Client: The target is cytochrome c oxidase subunit 12, a fungal mitochondrial protein, and the starting binder is a nanobody; both are numbered sequentially.
Target sequence: MADQENSPLHTVGFDARFPQQNQTKHCWQSYVDYHKCVNMKGEDFAPCKVFWKTYNALCPLDWIEKWDDQREKGIFAGDINSD
Starting nanobody, the first parent: EVQLQASGGGLVQAGGSLRLSCAASRSIYFMYRMGWYRQAPGKQRELVASIRGYDRTKYPDSVKGRFAISRDNAENTVYLQMNSLKPEDTAVYYCNTKTMTFREFWGQGTQVTVSS

Modelled complex:
Amino acid sequence: MADQENSPLHTVGFDARFPQQNQTKHCWQSYVDYHKCVNMKGEDFAPCKVFWKTYNALCPLDWIEKWDDQREKGIFAGDINSD
Amino acid sequence: EVQLQASGGGLVQAGGSLRLSCAASRSIYFMYRMGWYRQAPGKQRELVASIRGYDRTKYPDSVKGRFAISRDNAENTVYLQMNSLKPEDTAVYYCNTKTMTFREFWGQGTQVTVSS
Repeated sequence: MADQENSPLHTVGFDARFPQQNQTKHCWQSYVDYHKCVNMKGEDFAPCKVFWKTYNALCPLDWIEKWDDQREKGIFAGDINSD
Repeated sequence: EVQLQASGGGLVQAGGSLRLSCAASRSIYFMYRMGWYRQAPGKQRELVASIRGYDRTKYPDSVKGRFAISRDNAENTVYLQMNSLKPEDTAVYYCNTKTMTFREFWGQGTQVTVSS
């Protein structure tokens, strides 16, 4: 019995890349997708905001802040540069 | 592309209080860091307060315990509450933001003058 609509962790739309509802991987990938999107399209590109909403809903604040710090220092592990 | 407008400055007696406001032209919800700086004539611009996330604040010793930075995401505004003001706090105060791509934007200054 799947009750995905009643969980705070499922307020975002379904993403087929995470069929098992693995929130840690979904959080990570959404964080990476957001920053890749804005690096490629610019901060003002509204379609990137879906990824922002997703990772802010799924990721612990401590992880977001750590990853933000890593990006500022240039040591973030995720592939966020567009090539 | 981020416009910041600082306001709330003025003339106040020593020991008094002021609250500065910094209104942003874009949602501050997406900002990496917001801050206040000040510059007195003949001095370098110095950090007065910064905020990251919801409550990660920093203050130099010169204002710690007297100044408080806060944010109101609904009003798109960052505040600096300044209490127990001293003549040494006289300066032009600037608000600043750093976006998630680490671009910096500065507001126009607002003058704070503290009379003895």
Every structure and every change in binding discussed here is computed by a predictive model, not measured at the bench.

Client: The first step pairs two substitutions, Y54T and F102E. In the parent, the binder's Tyr54, in CDR2, only grazes the target's Leu61, while its Phe102, in CDR3, packs against the target's Arg71 and Glu72. Does this pair hurt the binder's binding?

Consultant: Yes, it hurts predicted binding, and by a large margin, so the parent stays. The model no longer settles on a trustworthy arrangement, which leaves no new contacts to read. One plausible reason is that Glu102 gives up an aromatic surface, but with two substitutions made together, neither can be blamed yet.

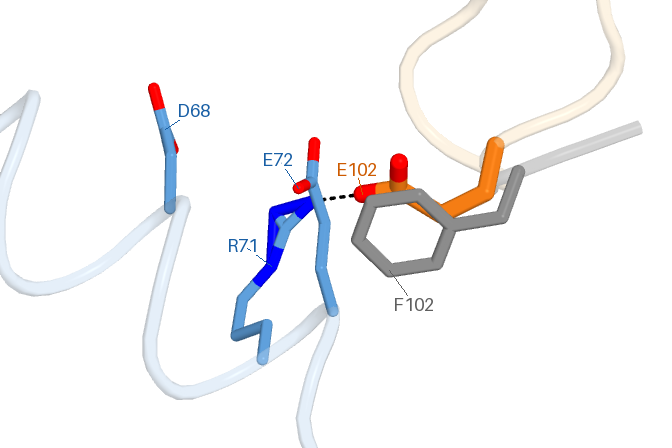
F102E up close, with the old side chain in gray, the new one in orange and the target's Asp68, Arg71 and Glu72 in blue. The close-ups each come from a single predicted structure, whose polar contacts are dashed; a bond that most other predictions lack is treated as absent in the text.

Client: The next step, on the same parent, is Y54D with F102M. The old contacts are the same: Tyr54 lightly touching Leu61, and Phe102 on Arg71 and Glu72. Is this binder improved by the pair?

Consultant: It appears not; predicted binding worsens, and the parent is unchanged. Again the modelled complex is too uncertain to show what Asp54 or Met102 touches. Met is hydrophobic like Phe but has no ring, so losing the aromatic group may matter. The pair doesn't separate that from the new negative charge at position 54.

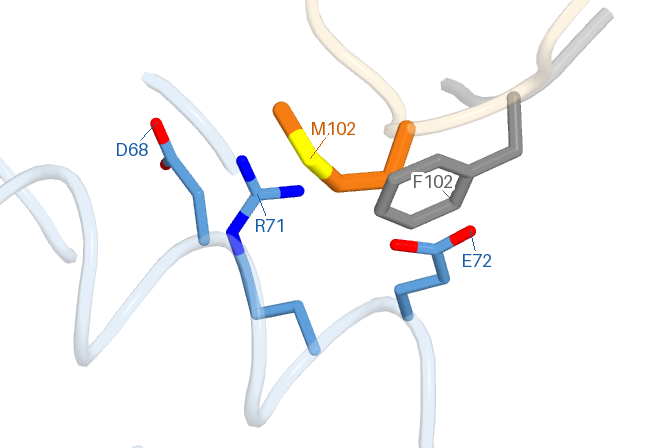
F102M beside the target's Asp68, Arg71 and Glu72.

Client: Now R52F and F102R, still on the starting parent. The binder's Arg52, in CDR2, forms a salt bridge with the target's Asp69, and Phe102 has its usual packing. Would you expect this pair to help the binder engage the target?

Consultant: No, it should hinder engagement, and strongly. The parent holds, and once more the model offers no dependable contacts. The pair removes a positive charge that faces an acid and also replaces the aromatic Phe102. Either loss could contribute, and this step can't divide them.

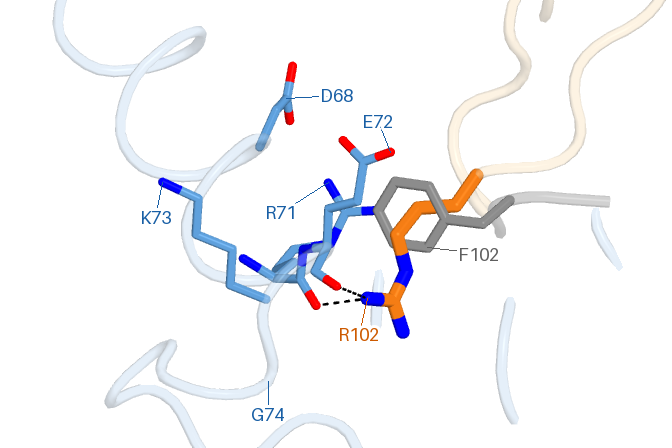
F102R with the target's Asp68, Arg71, Glu72, Lys73 and Gly74.

Client: Then take position 102 by itself: F102T, with Phe102 packing on the target's Arg71 and Glu72 beforehand. Does F102T hurt the binder's binding?

Consultant: Yes, it hurts predicted binding, again by a large margin, and the parent remains. No reliable contacts can be read for Thr102. This time nothing else changes, so the drop belongs to this substitution. Thr is much smaller than Phe and has no aromatic ring, which probably leaves too little surface for Arg71 and Glu72.

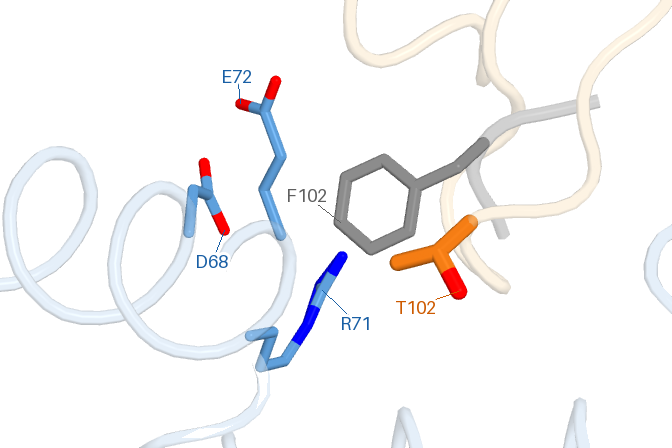
F102T next to the target's Asp68, Arg71 and Glu72.

Client: The next step moves to CDR1, with Y29I and F30Y together. Tyr29 packs on the target's Trp52, and Phe30 packs on Lys49 and Trp52. Is this binder improved by the pair?

Consultant: It appears so; predicted binding is better, and the parent now carries Ile29 and Tyr30. Both new residues keep the old packing: Ile29 on Trp52, Tyr30 on Lys49 and Trp52. Elsewhere, the binder's Arg56 trades its salt bridge with the target's Glu65 for one with Asp69. None of this clearly explains the gain, and the credit can't be split between the two.

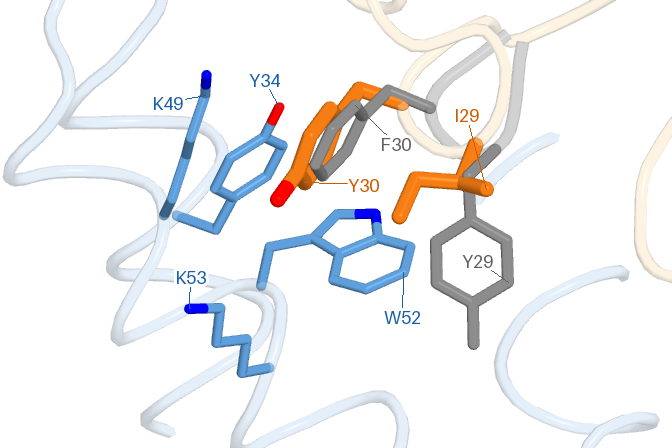
Y29I and F30Y near the target's Tyr34, Lys49, Trp52 and Lys53.

Client: On that parent, the step is Y32L with K58E. Tyr32, in CDR1, packs on the target's Asp68 and Glu72 and hydrogen-bonds to Glu72. Lys58, in CDR2, has no steady contact. Would you expect the pair to help this binder engage the target?

Consultant: Yes, it should help, and both substitutions join the parent. Leu32 keeps only the packing on Asp68, and Glu58 still touches nothing steadily. Nearby, Arg52 now packs on the target's Glu65, Arg56 returns to its salt bridge with Glu65, and Tyr54 hydrogen-bonds to the backbone of Asn56. Those CDR2 contacts may compensate for what Tyr32 gave up, though which substitution deserves the credit is unknown.

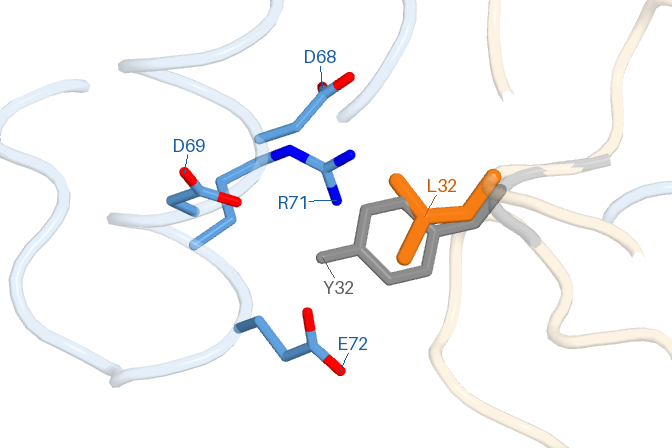
Y32L facing the target's Asp68, Asp69, Arg71 and Glu72.

Client: Y54T comes back, now alone on the new parent. Tyr54 currently packs on the target's Leu61 and hydrogen-bonds to the backbone of Asn56. Does Y54T hurt the binder's binding?

Consultant: No, it helps, according to the prediction, and Thr54 enters the parent. It packs on the target's Leu61, Ile64 and Glu65 and hydrogen-bonds to Glu65, while the binder's Met100 loses its packing on Tyr34. Thr is small and has both a methyl and a hydroxyl group, which likely suits a spot where greasy and acidic residues meet.

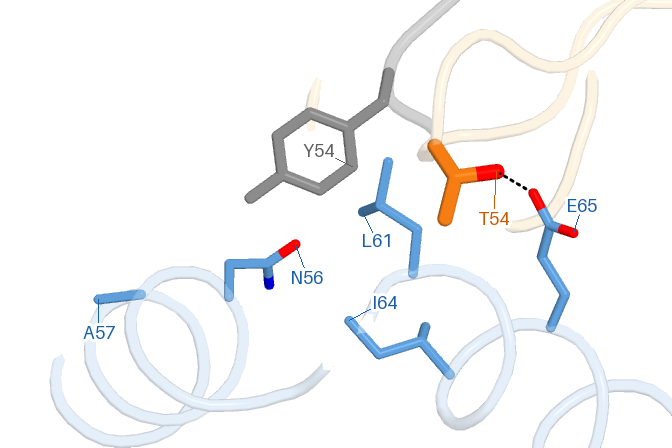
Y54T among the target's Asn56, Ala57, Leu61, Ile64 and Glu65.

Client: With Thr54 packing on Leu61, Ile64 and Glu65 and hydrogen-bonding to Glu65, the next step is T54L. Is this binder improved by T54L?

Consultant: It appears not; predicted binding worsens, and Thr54 stays in the parent. Leu54 makes only slight contact with the target's Leu61. Its side chain can't form a hydrogen bond, so the link to Glu65 is gone, which probably costs more than the added hydrophobic bulk returns.

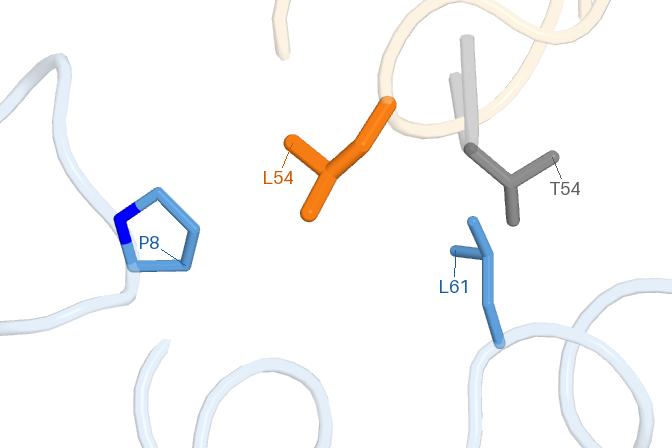
T54L near the target's Pro8 and Leu61, with the old binder laid onto the new pose.

Client: Next, R52L and M100L together. Arg52 packs on the target's Glu65 and forms a salt bridge with Asp69. Met100, in CDR3, packs on His35 and makes a backbone hydrogen bond to Arg71. Would you expect this pair to help the binder engage the target?

Consultant: No, it should hinder engagement, so the parent is kept. Leu52 still packs on Glu65 but can't replace the salt bridge. Leu100 keeps the backbone hydrogen bond but packs on Tyr34 instead of His35, and the binder's Thr101 loses its backbone hydrogen bond to Glu43. Any of these losses might matter; the pair alone can't say which.

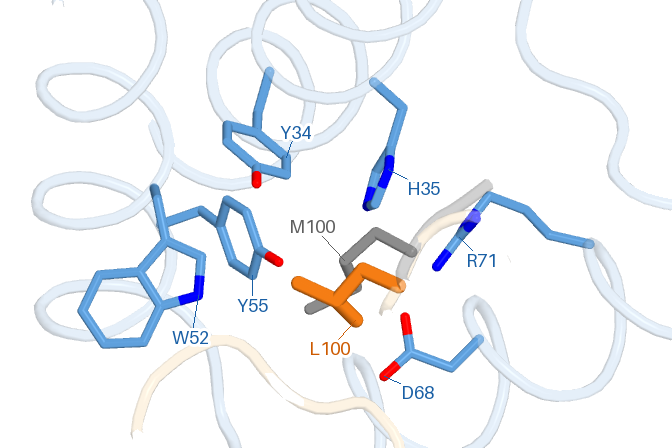
M100L with the target's Tyr34, His35, Trp52, Tyr55, Asp68 and Arg71.

Client: The next pair is Y30W and T99K. Tyr30 packs on the target's Lys49 and Trp52; Thr99, in CDR3, packs on Glu43 and hydrogen-bonds to it. Does this pair hurt the binder's binding?

Consultant: Yes, it hurts predicted binding, and the parent doesn't change. Yet the contacts look respectable: Trp30 keeps the packing on Lys49 and Trp52, and Lys99 packs on Glu43 and exchanges the hydrogen bond for a salt bridge. They don't explain the decline, and neither substitution can be singled out.

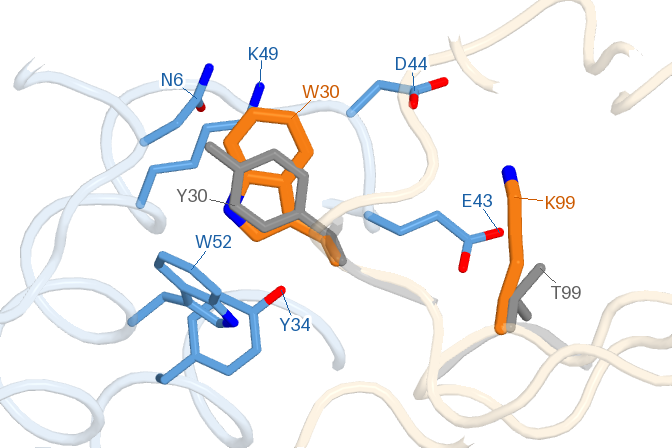
Y30W and T99K near the target's Asn6, Tyr34, Glu43, Asp44, Lys49 and Trp52, with the old binder laid onto the new pose.

Client: Back in CDR2, the step is T54H with R56F. Thr54 has its contacts with Leu61, Ile64 and Glu65, and Arg56 packs on Glu65 and forms a salt bridge with it. Is this binder improved by the pair?

Consultant: It appears not; predicted binding worsens, and the parent stands. His54 finds no steady contact, and Phe56 packs on Glu65 without the salt bridge. Arg52 also loses its contacts with the target's Glu65 and Asp69. Phe carries no charge to pair with an acid, a likely part of the cost, though His54 may share the blame.

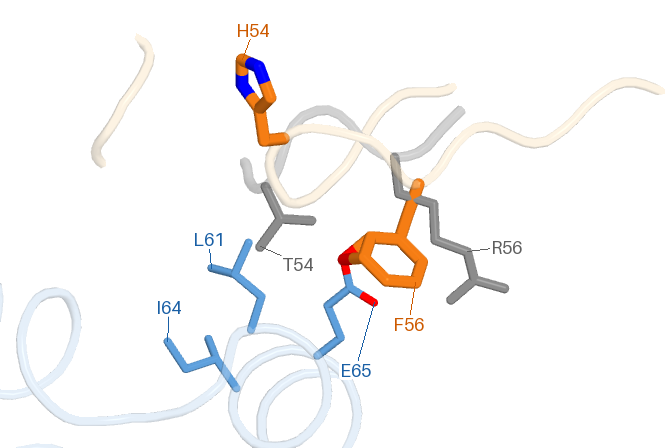
T54H and R56F around the target's Leu61, Ile64 and Glu65.

Client: In CDR1, consider Y30H with L32R. Tyr30 packs on the target's Lys49 and Trp52, and Leu32 packs on Asp68. Would you expect this pair to help the binder engage the target?

Consultant: No, it should hinder engagement, and the predicted loss is large. The parent remains. His30 keeps the packing on Lys49 and Trp52, while Arg32 packs on Asp68 and adds salt bridges with Asp69 and Glu72. Arg52 does lose its packing on Glu65, but that seems a small price beside the gains. The contacts leave the result unexplained.

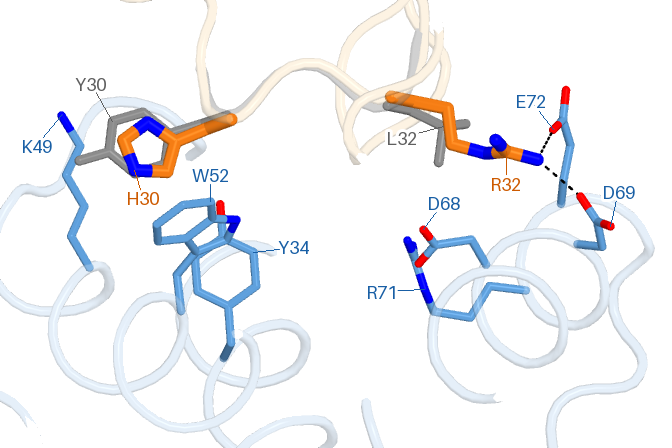
Y30H and L32R with the target's Tyr34, Lys49, Trp52, Asp68, Asp69, Arg71 and Glu72.

Client: Position 30 is then changed alone, by Y30R, with Tyr30 packing on Lys49 and Trp52 as before. Does Y30R hurt the binder's binding?

Consultant: No, predicted binding is essentially unchanged, so the parent keeps Tyr30. Arg30 packs on the target's Tyr34 as well as Lys49 and Trp52, but its positive charge sits close to that of Lys49. The additional packing and the repulsion may roughly cancel.

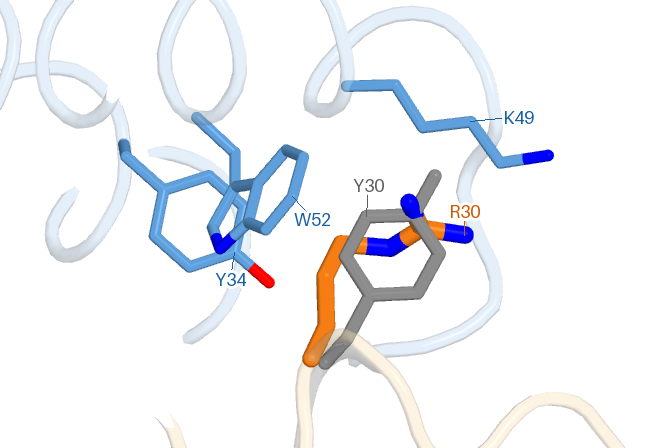
Y30R beside the target's Tyr34, Lys49 and Trp52.

Client: The next step is M34N with G53S. Neither Met34, in CDR1, nor Gly53, in CDR2, has a steady contact with the target. Is this binder improved by the pair?

Consultant: It appears not; nothing changes in the prediction, and the parent is retained. Asn34 still touches nothing steadily, and Ser53 just brushes the target's Asp68. Elsewhere, Arg26 packs on Asp44 and Arg52 hydrogen-bonds to the backbone of Glu65, with no visible benefit. Two positions with so little contact probably have little influence.

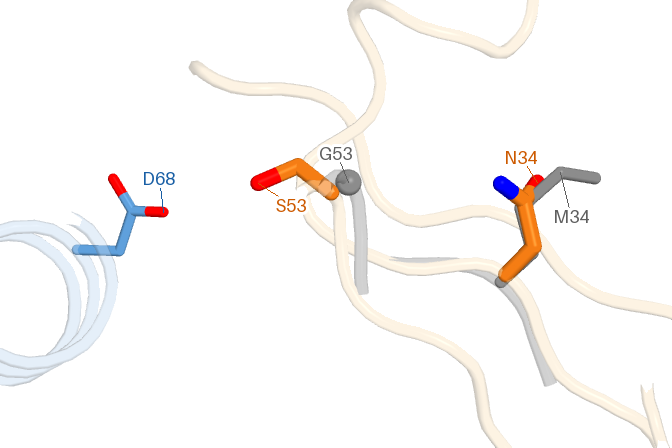
M34N and G53S, with the target's Asp68.

Client: R52L now stands alone, with Arg52 packing on the target's Glu65 and bridging to Asp69. Would you expect R52L to help this binder engage the target?

Consultant: No, engagement seems unaffected, and the parent keeps Arg52. Leu52 retains the packing on Glu65 and loses the salt bridge, so that bridge is probably not essential. This also casts the earlier R52L and M100L pair in a new light: suspicion shifts towards M100L, or towards the combination.

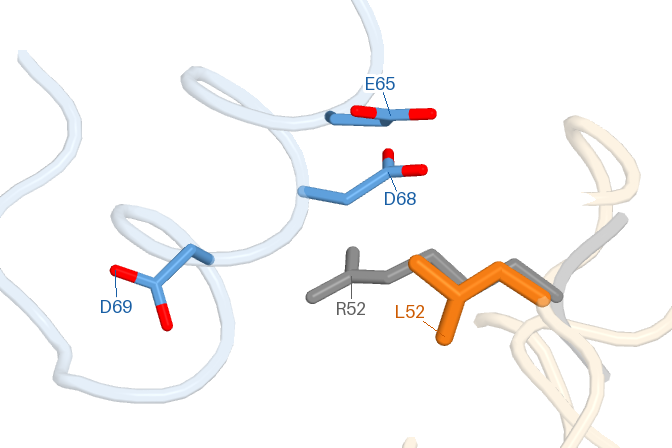
R52L by the target's Glu65, Asp68 and Asp69.

Client: The same position next receives the opposite charge, in R52D. Arg52 has the same contacts with Glu65 and Asp69. Does R52D hurt the binder's binding?

Consultant: Yes, it hurts predicted binding, and the parent is unchanged. Asp52 has no steady contact, although Arg56 gains a salt bridge with the target's Asp69. A negative charge facing Glu65 and Asp69 is probably repelled, whereas neutral Leu52 was tolerated.

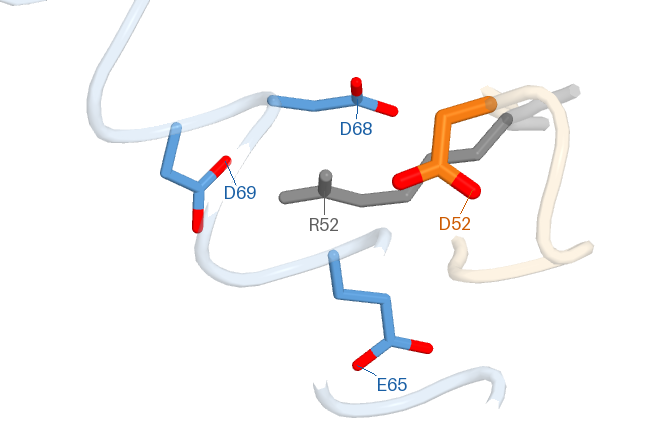
R52D opposite the target's Glu65, Asp68 and Asp69.

Client: In CDR3, the step is K98R. Lys98 forms a salt bridge with the target's Glu72. Is this binder improved by K98R?

Consultant: It appears not; nothing changes in predicted binding, and Lys98 stays. Arg98 forms the same salt bridge with Glu72, and the binder's Leu32 now packs on Glu72 too. Both side chains are positively charged, so either probably meets this acid's needs.

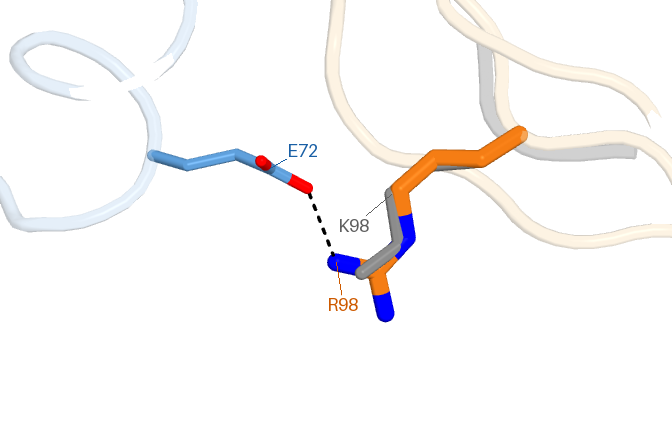
K98R and the target's Glu72.

Client: Then R33S with R56N. Arg33, in CDR1, forms a salt bridge with the target's Glu72; Arg56 packs on Glu65 and bridges to it. Would you expect the pair to help this binder engage the target?

Consultant: No, it should hinder engagement, and the parent survives. Ser33 has no steady contact, and Asn56 packs on Glu65 without a salt bridge. Arg52 turns to Glu72, leaving Glu65 and Asp69, and Thr54 loses its packing on Leu61. Removing two positive charges from an acidic surface is a likely cause, but their shares can't be separated.

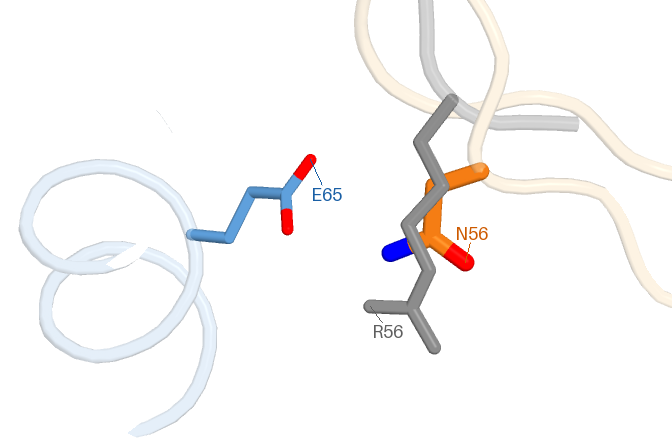
R56N against the target's Glu65.

Client: That was the last step. Which design is the best, and how does it differ from the start?

Consultant: It is the parent set by Y54T, which also carries Y29I, F30Y, Y32L and K58E. Its predicted binding is far better than the starting nanobody's, and its modelled interface is confident.
Best design: EVQLQASGGGLVQAGGSLRLSCAASRSIIYMLRMGWYRQAPGKQRELVASIRGTDRTEYPDSVKGRFAISRDNAENTVYLQMNSLKPEDTAVYYCNTKTMTFREFWGQGTQVTVSS

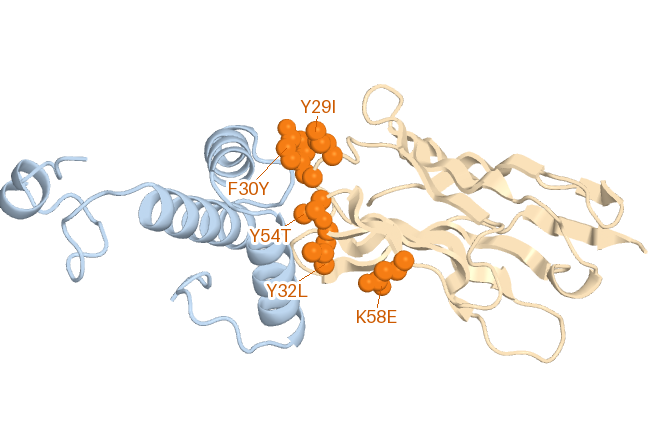
The whole final complex, with the target in pale blue, the binder in pale orange and the side chains that differ from the start as orange spheres.

Client: What does this target want from a binder?

Consultant: The predictions favor an aromatic Phe at 102, against the target's Arg71 and Glu72. F102T fails alone, and Glu, Met and Arg fail there in pairs. At 54 they favor a small side chain that can both pack and hydrogen-bond: Thr outperforms Tyr and Leu in single changes.

Much of the facing surface is acidic, so positive charge suits several positions. Lys or Arg serves at 98, facing Glu72. Arg33 and Arg56 look worth keeping, though they were replaced only in pairs. At 52, Arg and Leu do equally well, while Asp is best avoided. More positive charge isn't automatically better, since the pair containing L32R does badly despite its new salt bridges.

Around the target's Lys49 and Trp52, Ile29 and Tyr30 work well as a pair, and Arg30 matches Tyr30; the doubts about Trp30 and His30 come only from pairs. Leu32 is a reasonable choice against Asp68, though it arrived with K58E. Thr99 and Met100 are safest left alone, again on paired evidence, and Thr101, which hydrogen-bonds to Glu43, was never varied. Positions 34 and 53 appear to matter little.